# Antibody mutations at the surface of an ArsR/SmtB metalloregulator

The target is a metalloregulator ArsR/SmtB family transcription factor from Pseudomonadota.

Target sequence: MATRAQQREQSAADALAALGNRTRLRVFKLLVRAGPQGTNIGTIQRLLGVPATTLGHHLGTLAAAGLVSQDRRGREVICTANFKAIGEVLAYVKEECCAGVTFDEGSRAA

Starting antibody Fv, with each chain numbered sequentially: VH: QVQLVQSGAEVKKPGASVKVSCKAFGYTFTSHAMHWVRQAPGQGLEWVGWIFIDYGFINYAQKFQGRVTMTRDTSISTAYMELSRLRSDDTAVYYCARDYYFGLGLDIWGQGTMVTVSS VL: DIQMTQSPSSVSASVGDRVTIACRASESIKNKLNWYQQRPGKAPQLLIYAASNLESGVPSRFSGSGSGTDFTLTINSLQPEDFATYYCQQIYMKTATFGGGTKLEIK

Predicted starting complex, target first:
């Protein structure tokens, strides 16, 4: 049974893995620049030059990691970055910067 | 100790505004979102919105869009919620709550601030 | 916004009973559902997160289950301190809406 801290760690790892692809990083950065309103899939396709089926796959991976939401608005699908989620992922990575590590006294040679 | 401490009770007239404060202790304030949740007397919990502290990103419940403003001052680890054009059905206890990490719950809650709106 | 339907709205039960509370989301929220306990006059406290994980310090008589749209909180062998109001909450992506609550009263 994973603790809440272990689940935070796993979720951060999953989000970073989802961003560990150049196309997905470009998609995500575009959505960050688009802001809270986001943009439709057709605009993402046009601006990044990514085929529709490939883009759908990448958006699915980002959504599964909690980094993007896709909302159907009539015949459009509006994509938005999850700014809370990315903020929390980055905070996880940089928390306790430079705090050092404490080693158990029993780990030294006797 | 991790805790959230809110400002004291307020009594307001219809049409006024109220600003509730929530001071954070014992954790990295900028690493988390802060939620605001209200509860009218004898009623359930109603989500008002969240602010991600570091960047100031916000999402409000649709019901409150246009009347609520969430802000923070990171120099004093304090979040704020302001509700304008008050009416009697805004009478409630207003809570701040820390979002631990998305999907993992609101793990620390303030003590609540009673806001009474009476004509 | 995602709507959360919680049932029943109240339950009357005795110490030692088993109680089950249901929560349904208007659309899939995967496992992004939390349960809170609220005692009279107090702030809510996180009880269960991510559908089935107990918060630290929560007794093992509490359990959560479900995924997608249908979720359940179960209290086995009810104790006097368990008489409170229970809320489910989705925290999926953009919003964080609550169910209507279930008041658990002593019979």
């Amino acid at each position: 049974m994973a603790t809440r801290a272990q689940q935070r760690e796993q979720s951060a790892a999953d989000a970073l893995a989802a961003l560990g692809n150049r196309t997905r990083l470009r998609v995500f950065k575009l959505l960050v620049r688009a802001g809270p309103q986001g943009t439709n899939i057709g605009t993402i396709q046009r601006l990044l030059g990514v085929p529709a089926t490939t883009l759908g796959h990448h958006l699915g991976t980002l959504a599964a990691a909690g980094l993007v939401s896709q909302d159907r608005r009539g015949r459009e699908v509006i994509c938005t970055a999850n700014f809370k989620a990315i903020g929390e992922v980055l905070a996880y990575v940089k928390e306790e910067c430079c705090a050092g590590v404490t080693f158990d006294e029993g780990s030294r040679a006797a | 100790q991790v805790q959230l401490v809110q400002s004291g009770a307020e009594v307001k007239k219809p049409g006024a505004s109220v600003k509730v404060s929530c001071k954070a202790f014992g954790y990295t304030f900028t690493s988390h979102a802060m939620h605001w949740v209200r509860q009218a007397p004898g009623q359930g919990l109603e989500w008002v919105g969240w602010i991600f502290i570091d960047y100031g990103f916000i999402n409000y419940a649709q019901k409150f869009q246009g009347r609520v403003t969430m802000t923070r001052d990171t120099s004093i680890s304090t979040a704020y919620m302001e509700l304008s054009r008050l009416r009697s059905d805004d009478t409630a206890v207003y809570y701040c709550a820390r979002d631990y990490y998305f999907g993992l719950g609101l793990d620390i809650w303030g003590q609540g601030t009673m806001v009474t709106v009476s004509s | 916004d995602i709507q959360m339907t919680q049932s029943p709205s109240s339950v009357s039960a005795s110490v030692g009973d088993r109680v089950t509370i249901a929560c349904r989301a208007s659309e899939s929220i995967k496992n992004k559902l939390n349960w809170y306990q609220q005692r009279p006059g107090k702030a809510p406290q996180l009880l269960i997160y991510a559908a089935s994980n107990l918060e630290s310090g929560v007794p093992s008589r509490f359990s959560g289950s479900g995924s997608g749209t249908d979720f359940t909180l179960t209290i086995n062998s009810l104790q006097p301190e368990d008489f409170a109001t229970y809320y489910c909450q989705q925290i999926y992506m953009k919003t964080a809406t609550f169910g209507g609550g279930t008041k658990l009263e002593i019979k």

All structures and effects on binding described here are predicted by computation, and none has been measured.

## 1. Heavy L104S

With heavy L104S, the modelled interface is about as good as before. Heavy Leu104, in CDR-H3, rests against target Arg4, Gln7 and Arg8, whereas the small, polar serine finds no lasting partner. The antibody also adopts a different pose, so this mutant says little about the leucine's value in the original one. The starting antibody remains the working design.

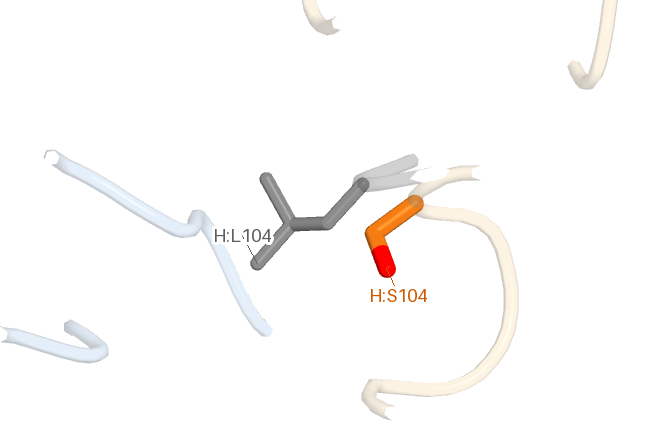
Heavy L104S, with the old binder laid onto the new pose, the old side chain gray and the new one orange; target residues, blue in close-ups, are too distant to appear here. The close-ups each come from a single predicted structure, whose polar contacts are dashed; a bond that most other predictions lack is treated as absent in the text.

## 2. Heavy Y101F

Heavy Y101F improves the modelled interface. The tyrosine lies against target Arg8, Ser11 and Glu88. Phenylalanine keeps these contacts and adds target Ala12 and Val89, nonpolar residues that probably suit a ring without a hydroxyl. Elsewhere, light Lys94 comes to touch target Thr80. This mutant becomes the working design.

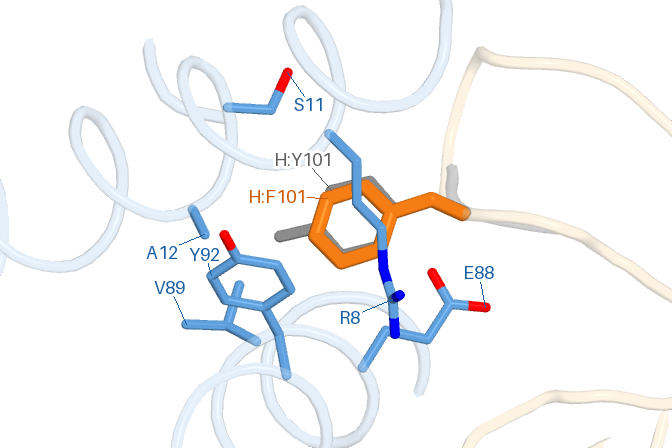
Heavy Y101F among target Arg8, Ser11, Ala12, Glu88, Val89 and Tyr92.

## 3. Light M93G

The mutation is light M93G, and the modelled interface deteriorates. Light Met93, in CDR-L3, stretches over target Gly66, Val68 and Ser69. Glycine has no side chain to cover that surface and only brushes target Asn82. The lost packing is the likely cost, so methionine stays.

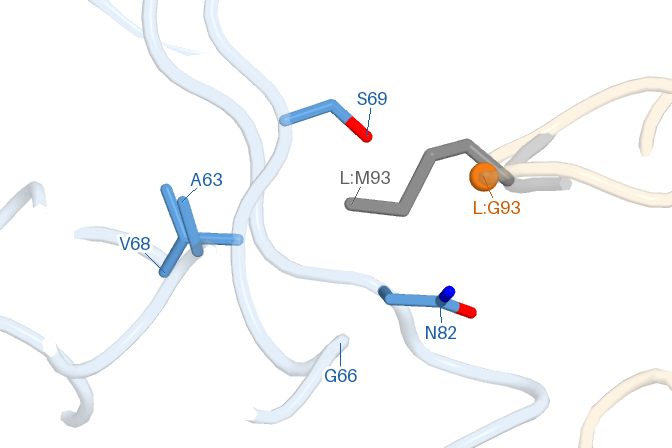
Light M93G beside target Ala63, Gly66, Val68, Ser69 and Asn82.

## 4. Heavy W50D and heavy F57M

When heavy W50D and F57M are combined, the modelled interface deteriorates sharply. In the working design, these CDR-H2 rings cover adjacent residues: heavy Trp50 meets target Lys84, and heavy Phe57 meets target Phe83. The mutant cannot be placed reliably on the target and is dropped. Loss of aromatic surface is a plausible cause, but neither mutation can be singled out.

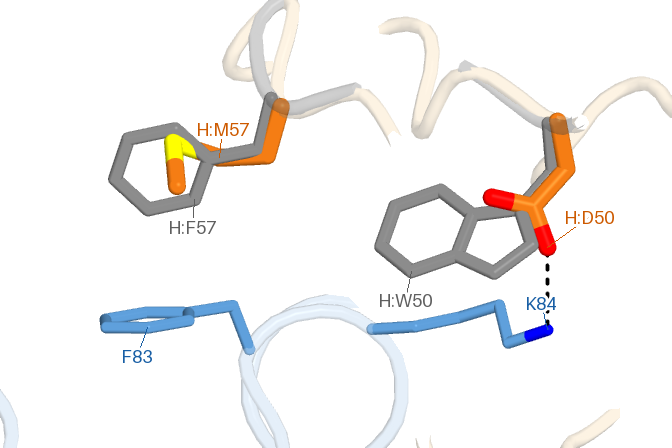
Heavy W50D and F57M with target Phe83 and Lys84.

## 5. Heavy Y100D

After heavy Y100D, the modelled interface improves. The tyrosine leans on target Arg4 and Arg8. Aspartate still touches Arg4 and forms a salt bridge with it, and heavy Arg98 no longer sits near that like charge.

The neighbours rearrange too. Heavy Phe101 leaves target Ser11 and Ala12 for Tyr92, while heavy Phe102 now covers target Arg8, Ser11, Ala12 and Val89. Heavy Tyr55 also reaches target Leu90. The gain may come from charge pairing, repacking or both, and the mutation is carried forward.

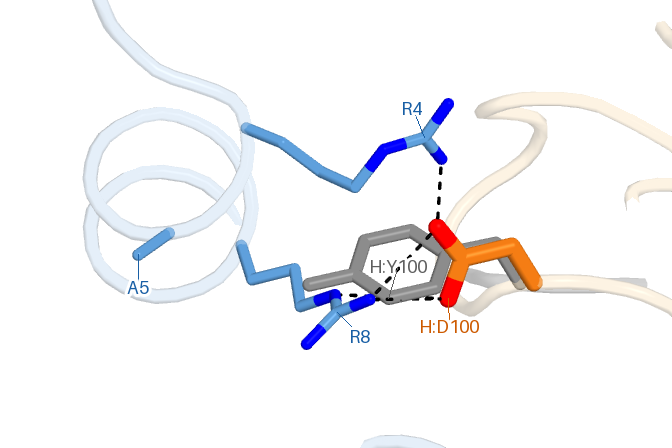
Heavy Y100D near target Arg4, Ala5 and Arg8.

## 6. Heavy F101G and heavy F102S

Heavy F101G with F102S makes the modelled interface deteriorate. Heavy Phe101 touches target Arg8 and Tyr92, while heavy Phe102 spreads across target Arg8, Ser11, Ala12, Glu88, Val89 and Tyr92. In the mutant, glycine grazes target Glu88, and serine keeps only the backbone hydrogen bond to that residue. Removing both rings apparently strips away too much packing, and the pair is discarded.

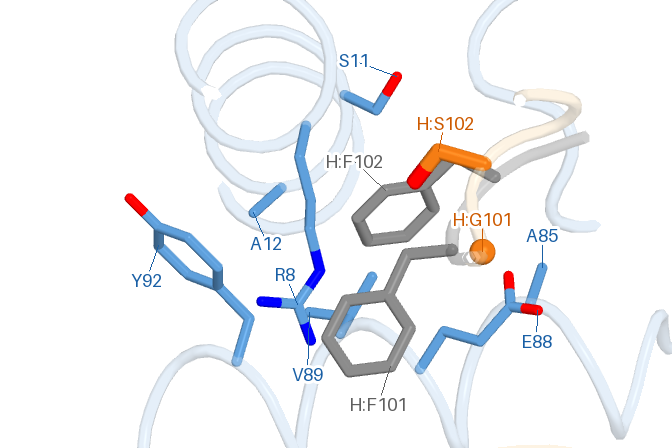
Heavy F101G and F102S with target Arg8, Ser11, Ala12, Glu88, Val89 and Tyr92.

## 7. Light K30R

With light K30R, the modelled interface deteriorates. Light Lys30, in CDR-L1, hardly reaches target Ala64, whereas the longer arginine donates a hydrogen bond to its backbone. Meanwhile, light Lys94 loses a hydrogen bond to target Thr80. This exchange does not clearly explain the decline. The working design is unchanged.

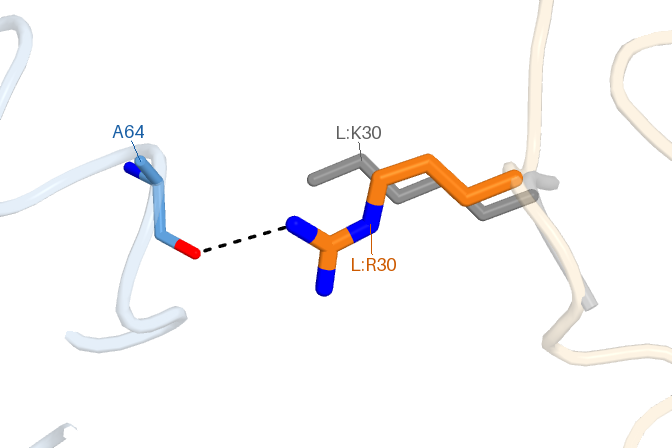
Light K30R next to target Ala64.

## 8. Heavy F102W and heavy L104D

This mutant carries heavy F102W and L104D, and its modelled interface deteriorates severely. Beforehand, heavy Phe102 fills the patch around target Ala12 and Val89, while heavy Leu104 lies along target Gln7 and Arg8 and makes a backbone hydrogen bond to Arg4. Afterwards, no trustworthy pose emerges. Tryptophan may be too bulky, or aspartate a poor substitute for leucine's hydrocarbon surface. Neither is kept.

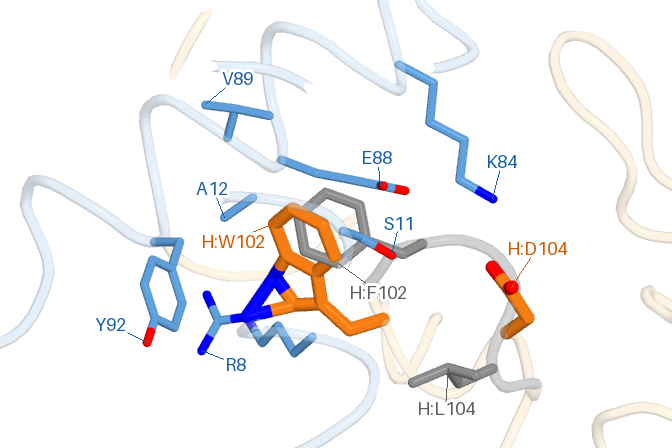
Heavy F102W and L104D with target Arg8, Ser11, Ala12, Lys84, Glu88, Val89 and Tyr92.

## 9. Heavy L104S

Heavy L104S is now made alongside heavy Asp100 and Phe101, and the modelled interface deteriorates sharply. Leucine contacts target Arg4, Gln7 and Arg8, but with serine the antibody's position becomes uncertain. The same mutation is neutral in mutant 1, which suggests that the rearranged CDR-H3 depends more on this leucine. A mutation's effect can change with its background, and here leucine stays.

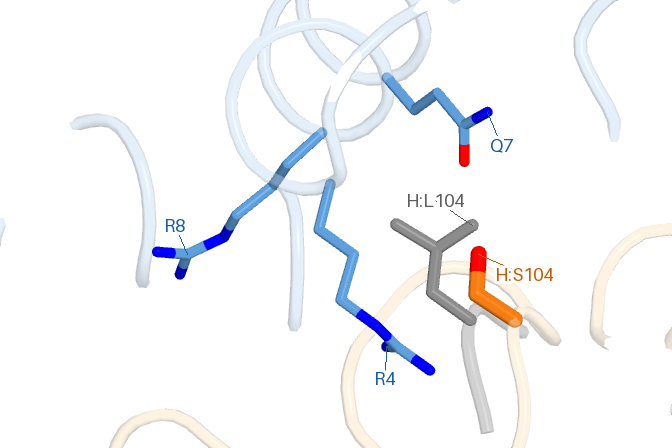
Heavy L104S beside target Arg4, Gln7 and Arg8.

## 10. Heavy F101G and light K30R

Pairing heavy F101G with light K30R improves the modelled interface. Glycine gives up the ring's contacts with target Arg8 and Tyr92 and only skims Glu88. Light Arg30 rests on target Ala64 and hydrogen-bonds to the backbones of Ala63 and Ala64. Heavy Asp100 gains a backbone hydrogen bond to target Arg8.

Because light K30R alone is unfavorable in the same background, the gain appears to need the glycine, perhaps because it lets CDR-H3 settle differently. The comparison also points to heavy F102S as the likelier problem in mutant 6. Heavy Gly101 and light Arg30 enter the working design.

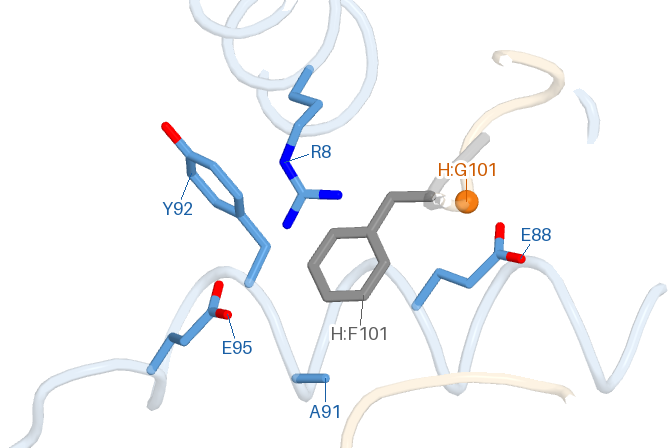
Heavy F101G with target Arg8, Glu88, Ala91, Tyr92 and Glu95.

## 11. Heavy D100Y and light R30D

Heavy D100Y and light R30D come together, and the modelled interface improves. Heavy Asp100 has salt bridges to target Arg4 and Arg8, which the restored tyrosine replaces with packing. Light Asp30 gives up the arginine's hydrogen bonds and has no stable target partner.

Elsewhere, heavy Asp107 forms a salt bridge with target Arg4, and heavy Ser31 hydrogen-bonds to target Glu95. Heavy Phe102 loses target Tyr92, and heavy Leu104 loses its backbone bond to target Arg4. The new salt bridge may offset those lost, but neither mutation can take the credit alone. Both are carried forward.

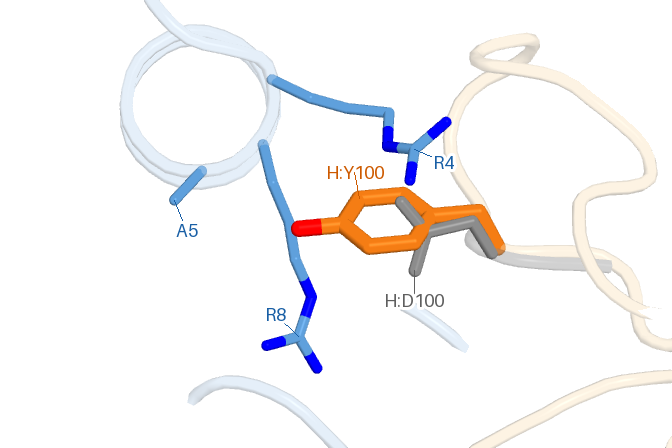
Heavy D100Y near target Arg4, Ala5 and Arg8.

## 12. Heavy Y100W

Heavy Y100W causes a large deterioration in the modelled interface. Like tyrosine, tryptophan lies against target Arg4 and Arg8, and it adds a hydrogen bond to the Arg4 backbone. Heavy Thr28 gains contact with target Glu95, but heavy Leu104 loses target Arg8. The larger ring may crowd the loop, though the contacts do not explain so steep a decline. Tyrosine is retained.

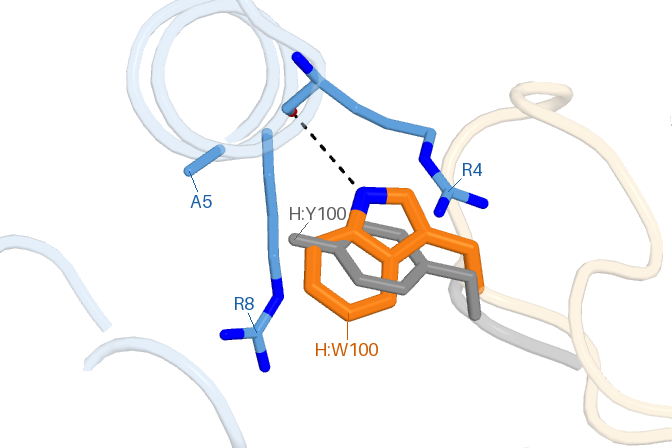
Heavy Y100W with target Arg4, Ala5 and Arg8.

## 13. Heavy F102H

With heavy F102H, the modelled interface deteriorates. Histidine preserves most of phenylalanine's contacts and adds a hydrogen bond to target Ser11, but no longer touches Ala12. Heavy Asp107 also loses its packing against target Arg4. The patch formed by target Ala12 and Val89 probably prefers the more hydrophobic ring, so phenylalanine stays.

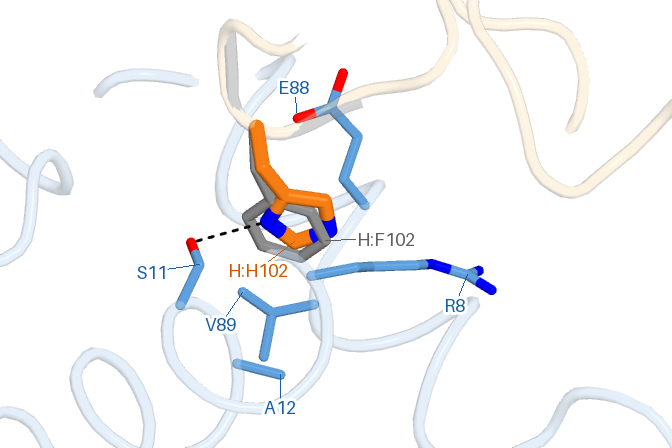
Heavy F102H among target Arg8, Ser11, Ala12, Glu88 and Val89.

## 14. Heavy W50E and light I91D

The mutations are heavy W50E and light I91D, and the modelled interface deteriorates. Heavy Trp50 lies against target Lys84, which light Ile91 just grazes. Both new acids form salt bridges with that lysine, and heavy Tyr55 gains a hydrogen bond to the backbone of target Phe83. However, target Lys84 already pairs with heavy Asp99. Extra carboxylates may repel one another and be costly to remove from water. The mutant is set aside.

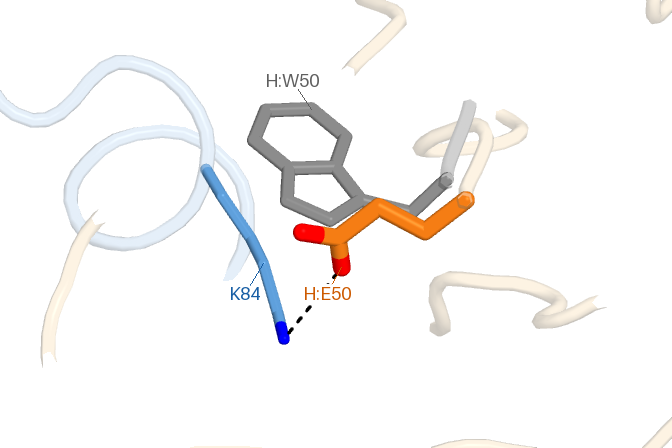
Heavy W50E beside target Lys84.

## 15. Heavy G101H and light M93W

When heavy G101H joins light M93W, the modelled interface deteriorates greatly. Where glycine makes almost no contact, histidine touches target Arg8 and Glu88 and hydrogen-bonds to Arg8. Compared with methionine, tryptophan leaves target Gly66, adds Leu67 and Ala81, and hydrogen-bonds to Ser69. Yet light Lys94 loses its salt bridge to target Asp71. Added bulk at either site may disturb the surrounding fit, and neither mutation is kept.

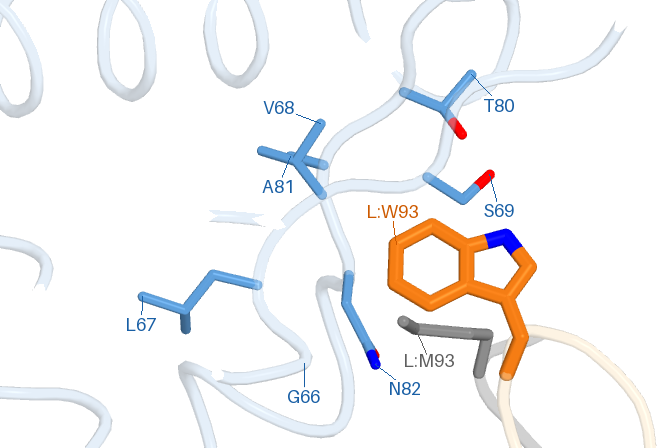
Light M93W with target Gly66, Leu67, Val68, Ser69, Thr80, Ala81 and Asn82.

## 16. Light Y49V and light I91T

Light Y49V plus I91T makes the modelled interface deteriorate. Light Tyr49, a framework residue, lies against target Arg4 and hydrogen-bonds to its backbone. Valine does neither and merely skims target Gln7, while threonine loses isoleucine's faint contact with target Lys84. Light Glu55 gains packing against target Arg4. Losing tyrosine looks the greater cost, although it is not tested alone. The working design stands.

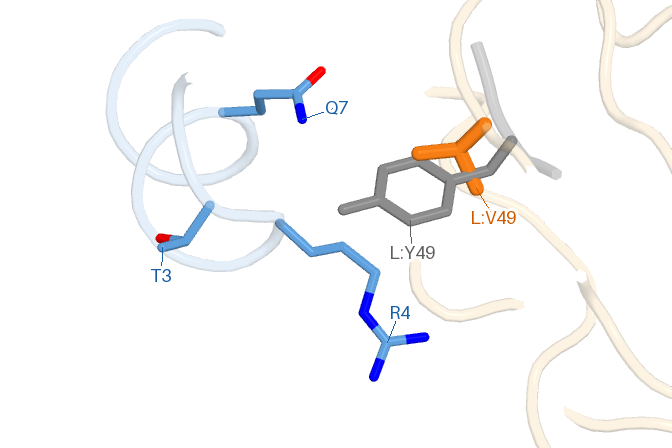
Light Y49V near target Thr3, Arg4 and Gln7.

## 17. Heavy W50E

With heavy W50E alone, the modelled interface deteriorates. Glutamate touches target Lys84, as tryptophan does, and adds a salt bridge. However, heavy Ala33 loses contact with that lysine, and light Lys94 parts from both target Asp71 and the like-charged Arg73. Every mutant with an acid at heavy position 50 fares worse, suggesting that a broad ring along the lysine's hydrocarbon stem is worth more than another charge. Tryptophan remains.

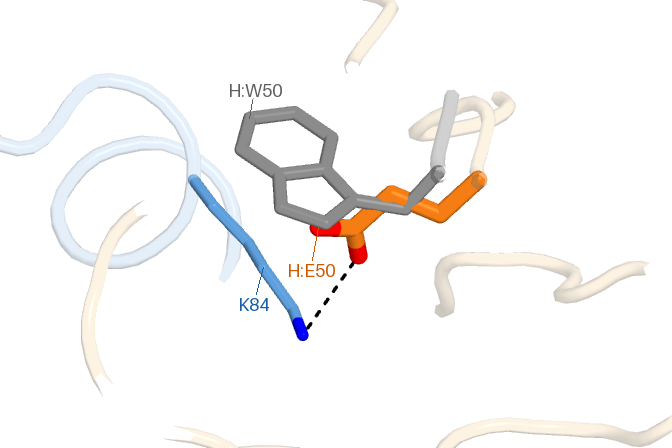
Heavy W50E with target Lys84.

## 18. Heavy D107R

Heavy D107R reverses a charge, and the modelled interface deteriorates. The aspartate forms a salt bridge with target Arg4. Arginine still touches that residue but sets two positive charges side by side, so repulsion probably replaces attraction. The mutation is not kept.

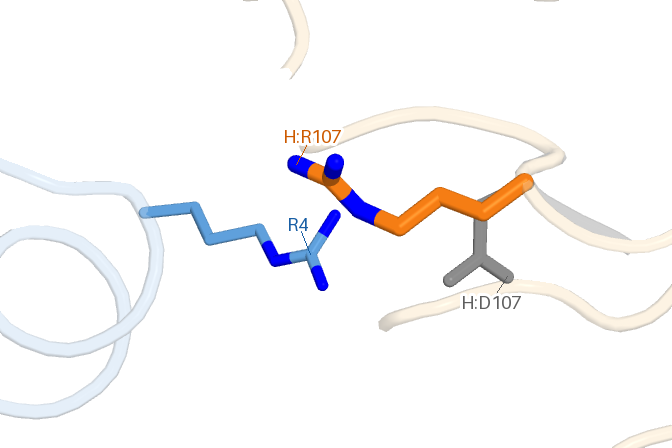
Heavy D107R next to target Arg4.

## The resulting design

The best design overall is mutant 11. It differs from the start by heavy Y101G and light K30D, and its modelled interface is greatly improved and confidently predicted.

Final sequence: VH: QVQLVQSGAEVKKPGASVKVSCKAFGYTFTSHAMHWVRQAPGQGLEWVGWIFIDYGFINYAQKFQGRVTMTRDTSISTAYMELSRLRSDDTAVYYCARDYGFGLGLDIWGQGTMVTVSS VL: DIQMTQSPSSVSASVGDRVTIACRASESIDNKLNWYQQRPGKAPQLLIYAASNLESGVPSRFSGSGSGTDFTLTINSLQPEDFATYYCQQIYMKTATFGGGTKLEIK

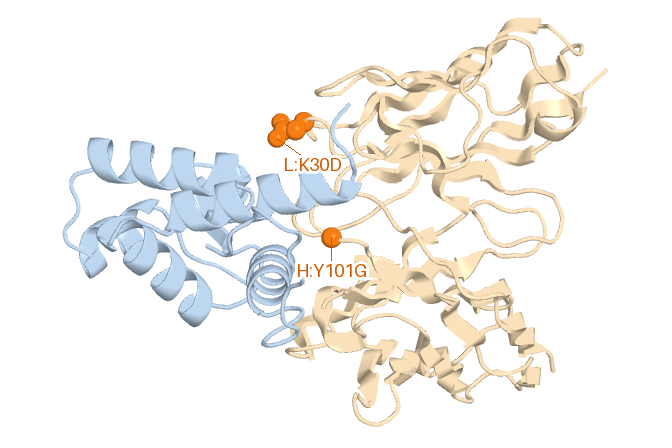
The whole final complex, with the target pale blue, the binder pale orange and the side chains that differ from the start as orange spheres.

## What this target wants from a binder

Around target Arg4, Gln7 and Arg8, the predictions favor packing backed by negative charge. Heavy Tyr100, heavy Leu104 and light Tyr49 provide the surface, while heavy Asp107 and light Glu55 pair with target Arg4. Aspartate can also serve at heavy position 100, whereas tryptophan fares poorly. The patch at target Ala12 and Val89 is best served by phenylalanine at heavy position 102, with a flexible glycine before it.

At target Phe83 and Lys84, the favored arrangement has aromatic heavy Phe57 and Trp50, with heavy Asp99 supplying the salt bridge. Light Met93 offers a flexible, nonpolar cover for target Val68 and its neighbours, and light Lys94 pairs with target Asp71. Light Asp30 makes no steady contact, so its contribution remains uncertain.

The predictions disfavor extra acids around target Lys84, a positive charge facing target Arg4, a polar residue at heavy position 102, and shrinking heavy Leu104 or light Met93 in this pose. They also show that a new hydrogen bond or salt bridge is not enough to justify a mutation, since several mutants gain one while the modelled interface deteriorates.